# Side-chain recognition between a nanobody and a Yersinia transcriptional regulator

The target was a transcriptional regulator from Yersinia enterocolitica, or possibly one domain of it.

Target sequence: MKLKKYLSSMPRGTSKKLAQQLGISPSHLSQWVTNKTTISPARCIEIEVLTDGVVTRADLRPNDWNSIWPDYQCNELNEMLEKGEV

Starting nanobody, with both chains numbered sequentially: QVQLQESGGGLVQAGGSLRLSCAASGTPYIIFRDGWYRQAPGKEREFVATIGIFGRTNYADSVKGRFTISRDNAKNTVYLQMNSLKPEDTAVYYCAVYEFIIGGGGLIYQYWGQGTQVTVSS

The site on the target combined helical surfaces around Lys17, Val49 and Leu81 with loops bearing Asp52 and Val86. The nanobody met it with all three CDRs and part of its framework. Every structure and every effect on binding described here was computed, not measured. Each mutant was made from, and compared with, the best design so far, called the reference.

## Y29F/N58R/F100L

Y29F/N58R/F100L brought a large predicted gain in affinity. In CDR2, Asn58 had lacked a steady partner, whereas Arg58 reached the target's Asn78. In CDR3, Leu100 kept the phenylalanine's contacts with the target's Glu46 and Val49 and added Leu50. Position 29 in CDR1 made no lasting contact either way. The individual contributions could not be separated, and all three substitutions entered the reference.

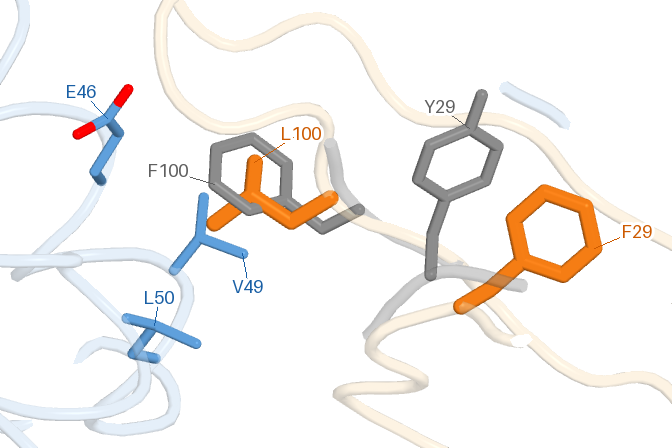
F100L and Y29F with target Glu46, Val49 and Leu50; close-ups show old side chains gray, new ones orange and target residues blue. Throughout, dashed lines are the polar contacts of just the one model drawn; the text follows the consensus of the predictions, so the two can differ.

## F32W/L100I/G104A

Predicted affinity fell with F32W/L100I/G104A. The nanobody's Trp32 spread beyond the target's Val49 to Leu50, Leu77, Met80 and Leu81, and hydrogen-bonded to Asp52 and the Val49 backbone. Ile100, branched closer to its backbone than leucine, lost Leu50, while position 104 still only grazed Glu46. A wider footprint was not enough, and the reference stood.

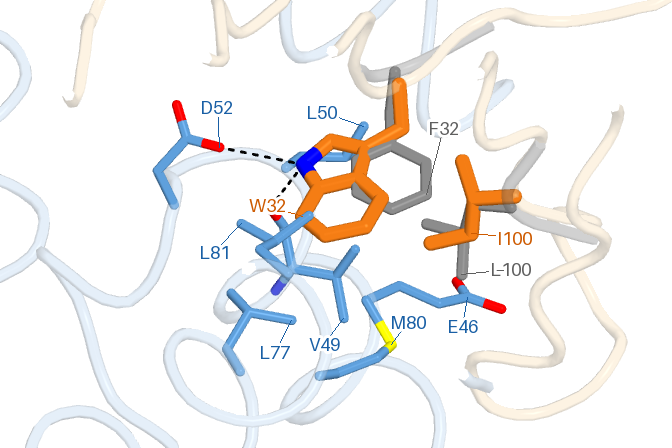
F32W and L100I beside target Glu46, Val49, Leu50, Asp52 and Leu81.

## F54L/G106S

F54L/G106S caused a large predicted loss. In CDR2, Phe54 had rested against the target's Thr14, Lys17, Leu18 and Leu50, while Gly106 in CDR3 had merely brushed Ile45. The mutant could not be placed reliably on the target and was dropped. Removal of the ring was a plausible cause, though the serine may have contributed.

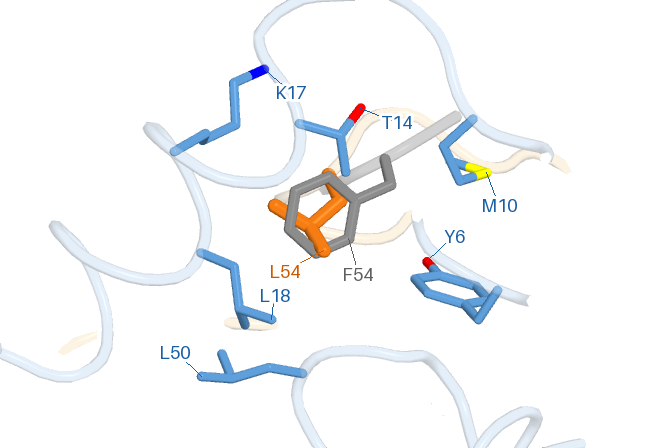
F54L among target Thr14, Lys17, Leu18 and Leu50.

## R33E/I53L

With R33E/I53L, predicted affinity dropped steeply. The nanobody's Arg33 had formed a salt bridge with the target's Asp52, and Ile53 had contacted Lys17 and Gln21. No dependable binding arrangement emerged for the mutant. Glutamate would be expected to repel Asp52, although its effect was not isolated. Neither substitution was kept.

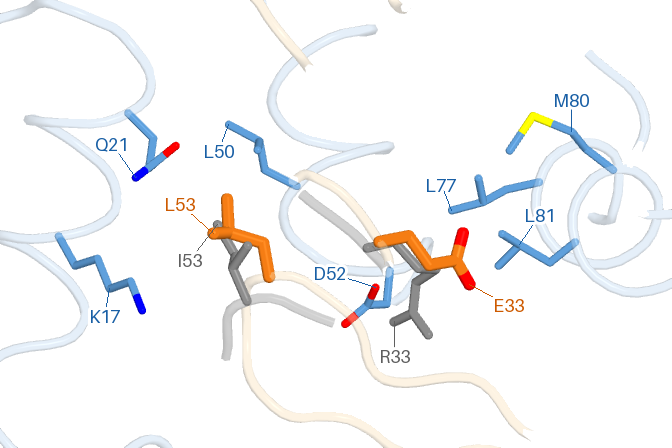
R33E/I53L laid onto the earlier design's pose, near target Lys17, Gln21 and Asp52.

## F32T/R33S

F32T/R33S raised predicted affinity. In CDR1, Thr32 touched the target's Val49 and Leu50, while Ser33 gave up the salt bridge and scarcely reached Asp52 or Leu81. The nanobody's Arg56 and Arg58 now both hydrogen-bonded to the Asp52 backbone, suggesting that a shorter residue 33 had made room for CDR2. This mutant became the reference.

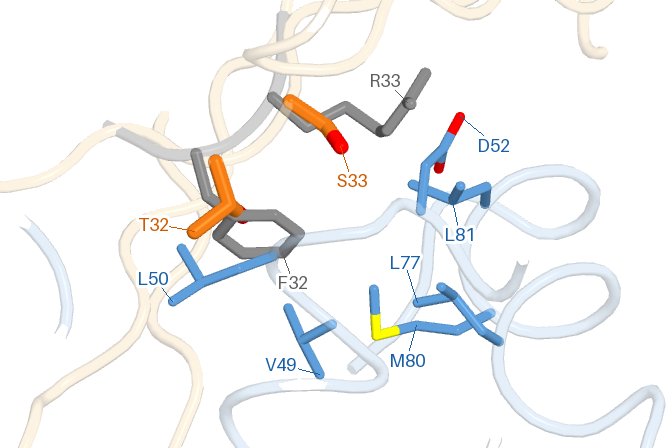
F32T and R33S facing target Val49, Leu50, Asp52 and Leu81.

## L100G

Predicted affinity fell sharply on the single substitution L100G. The nanobody's Leu100 had covered the target's Glu46, Val49 and Leu50, and without it no convincing complex was modelled. Glycine probably left this largely nonpolar patch uncovered and may also have loosened CDR3. Leucine stayed.

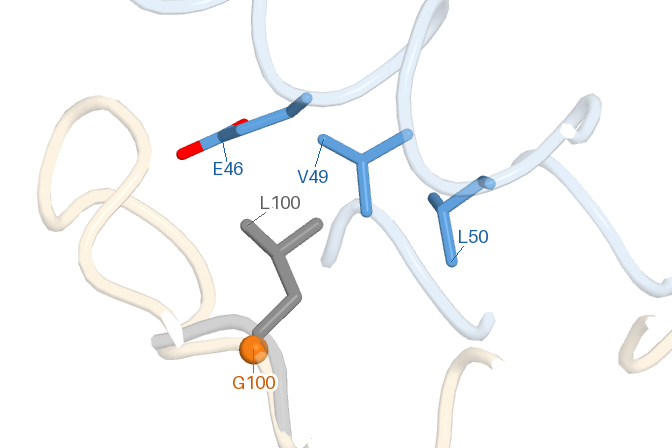
L100G opposite target Glu46, Val49 and Leu50.

## R58S

R58S alone produced a large predicted loss. The nanobody's Arg58 had made a salt bridge with the target's Asp52 and hydrogen bonds to its backbone and to Asn78. Ser58 held none of these, and the neighbouring Arg56 lost its own bond to the Asp52 backbone. The arginine's reach and charge appeared to secure CDR2, and it was retained.

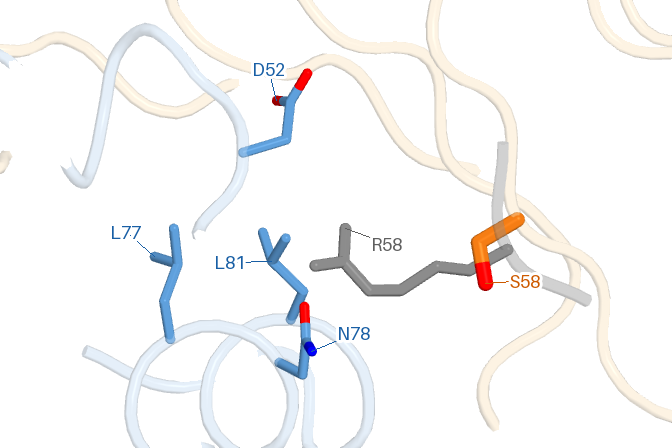
R58S near target Asp52, Leu77, Asn78 and Leu81.

## I30Y/G52L

A steep fall in predicted affinity followed I30Y/G52L. The nanobody's Ile30 had only skimmed the target's Gln21, and its Gly52 the target's Asp52. The mutant had no well-defined position on the target, so the contacts offered no explanation. Either larger side chain might have crowded the interface, and both were discarded.

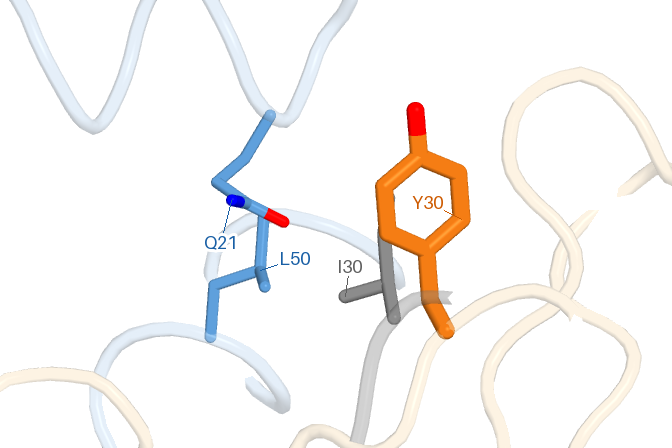
I30Y beside target Gln21 and Leu50.

## I30V/I101K

I30V/I101K left predicted affinity essentially unchanged. The nanobody's Val30 lay at the fringe of the target's Gln21 and Leu50. Lys101, like the isoleucine before it, hardly met Glu46 and formed no salt bridge despite the opposite charge. Both positions seemed peripheral, and the reference remained as it was.

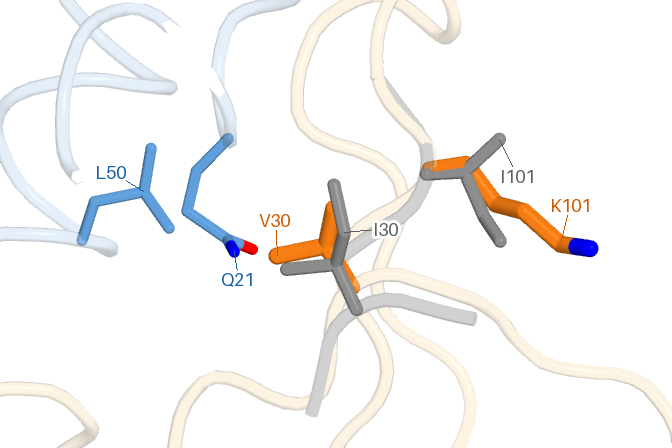
I30V and I101K, with target Gln21 and Leu50.

## S33Q/Y98F

S33Q/Y98F lowered predicted affinity substantially. The nanobody's Gln33 gained a hydrogen bond to the target's Asp52 and lay against Leu81. In CDR3, Phe98 kept Leu81 and Val86 but exchanged Met80 for Gly84, and Gln110 lost its bond to the Gly84 backbone. Either the added length at 33 or the missing hydroxyl at 98 could have been responsible. The mutant was set aside.

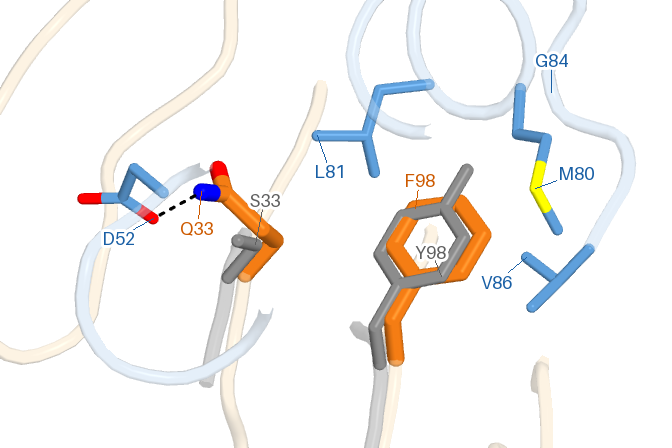
S33Q and Y98F with target Asp52, Met80, Leu81, Gly84 and Val86.

## R56M/L100H/G103A

The predicted loss from R56M/L100H/G103A was large. The nanobody's Met56 found the target's Tyr6 and Met10 and kept Val54, but surrendered the arginine's salt bridge and hydrogen bond with Asp52. His100 retained only Val49, and Ala103 lacked the glycine's backbone hydrogen bond to Glu46. Each substitution removed an interaction, so none could be singled out, and none was carried forward.

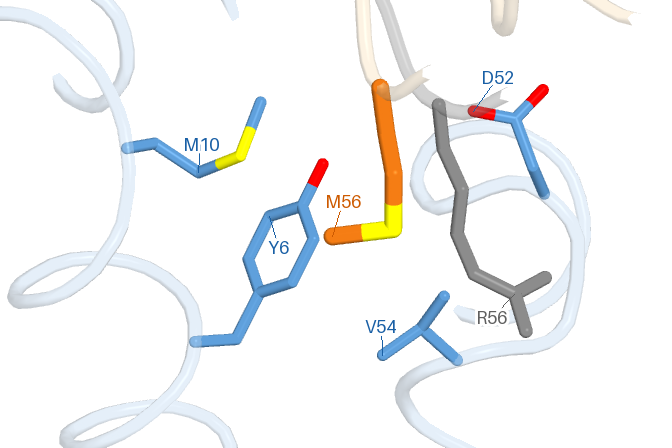
R56M among target Tyr6, Met10, Asp52 and Val54.

## T32F

Predicted affinity rose with the reversion T32F, which became the reference. Thr32 had touched the target's Val49 and Leu50, whereas the restored ring spanned Val49 and Leu77, apparently a better fit between these nonpolar side chains. The design now differed from the first mutant only by R33S, which traced the earlier gain from F32T/R33S to the serine.

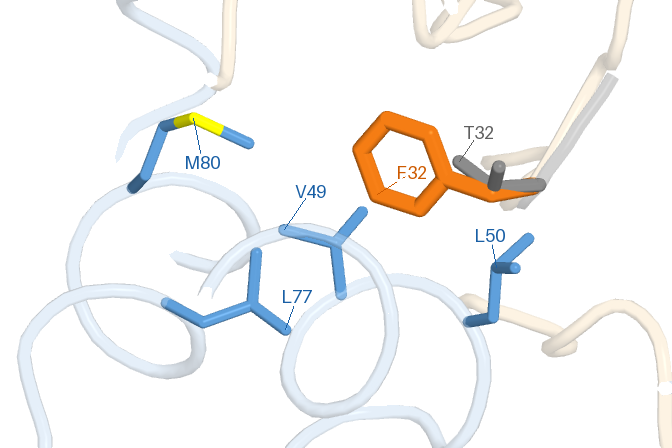
T32F against target Val49, Leu50, Leu77 and Met80.

## Y98R/L100V

Y98R/L100V gave a predicted loss. Of the tyrosine's target partners, Met80, Leu81 and Val86, Arg98 kept only Leu81. The shorter Val100 held Val49 but no longer reached Glu46 or Leu50. Thinner nonpolar packing at both CDR3 positions was a likely explanation, and the reference stood.

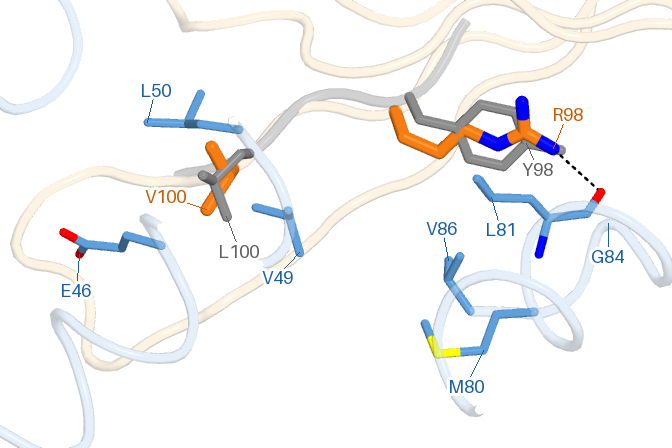
Y98R and L100V with target Glu46, Val49, Leu50, Met80, Leu81 and Val86.

## I30V/I53L

I30V/I53L yielded a predicted gain and became the reference. The nanobody's Val30 preserved the contact with the target's Gln21. Leu53 kept Lys17 but traded Gln21 for the nonpolar Leu50, and the adjacent Phe54 extended to Met10. Closer hydrophobic packing by CDR2 may have helped, although neither substitution was tested alone. The result also implicated the glutamate in the earlier loss from R33E/I53L.

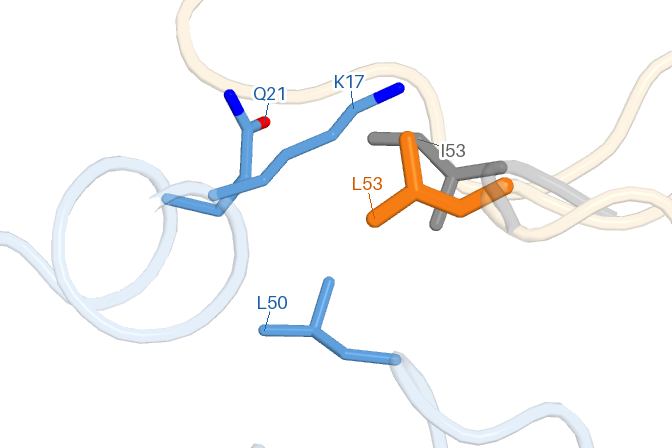
I53L beside target Lys17, Gln21 and Leu50.

## F32M/F54E

Predicted affinity declined steeply with F32M/F54E. The nanobody's Met32 kept the target's Val49 but lost Leu77 and Met80. Glu54 formed a salt bridge with Lys17 and a backbone hydrogen bond to Asp52, yet abandoned the ring's packing against Met10, Thr14, Leu18 and Leu50. The new polar bonds apparently could not replace two aromatic side chains, and both phenylalanines stayed.

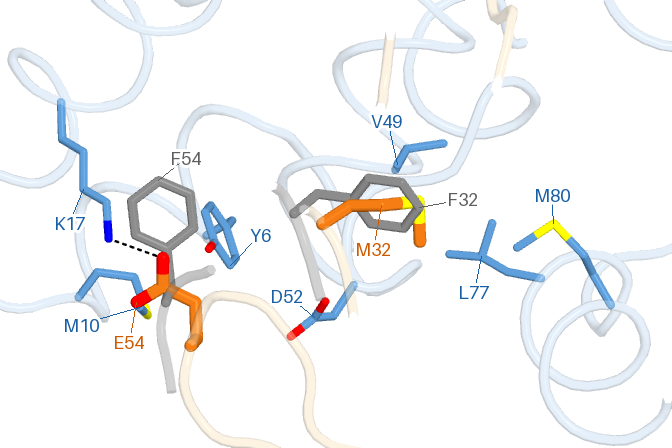
F32M and F54E with target Met10, Lys17, Val49, Asp52, Leu77 and Met80.

## F54L

F54L on its own lowered predicted affinity. The nanobody's Leu54 left the pocket lined by the target's Met10, Thr14, Lys17, Leu18 and Leu50 and settled against Thr51 and Asp52, while Leu53 lost Lys17. Hydrophobicity alone seemed insufficient here, and the pocket probably needed the ring's size and flat shape. The reference was unchanged.

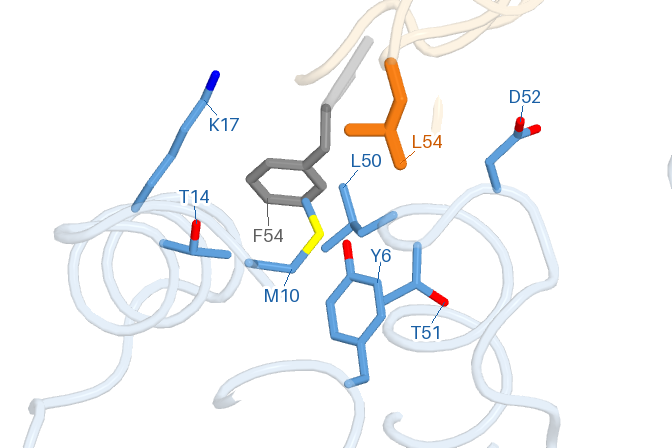
F54L near target Met10, Thr14, Lys17, Leu50, Thr51 and Asp52.

## The resulting design and the target's preferences

The best design carried Y29F/I30V/R33S/I53L/N58R/F100L. It had a confidently modelled interface and a large predicted gain in affinity over the start.

Final sequence: QVQLQESGGGLVQAGGSLRLSCAASGTPFVIFSDGWYRQAPGKEREFVATIGLFGRTRYADSVKGRFTISRDNAKNTVYLQMNSLKPEDTAVYYCAVYELIIGGGGLIYQYWGQGTQVTVSS

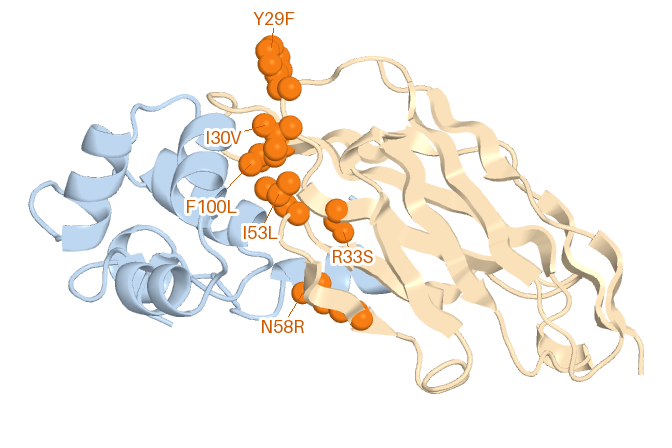
The whole final complex, target pale blue and nanobody pale orange, with side chains that differ from the start as orange spheres.

The predictions favored well-fitted nonpolar side chains around the target's Val49 and Leu50. On the nanobody, these were Phe54 in the pocket by Leu18, Phe32 across Val49, Leu77 and Met80, and Leu100 over Glu46, Val49 and Leu50. Leu53 and Tyr98 were also favored, though only on evidence from combined substitutions.

At the target's Asp52, the preferred arrangement was a long, positive Arg58 with a small Ser33, and Arg56 alongside. The best design also preserved hydrogen bonds from the nanobody's Gly103 to the target's Glu46, and from Tyr37 and Gln110 to the target's backbone near its C terminus.

The predictions argued against removing the ring at nanobody position 54, stripping the side chain from 100 or shortening Arg58. Less directly, they disfavored an acidic residue at 33 and added bulk at 30 or 52. An extra salt bridge or a broader footprint did not ensure a predicted gain when established packing was lost.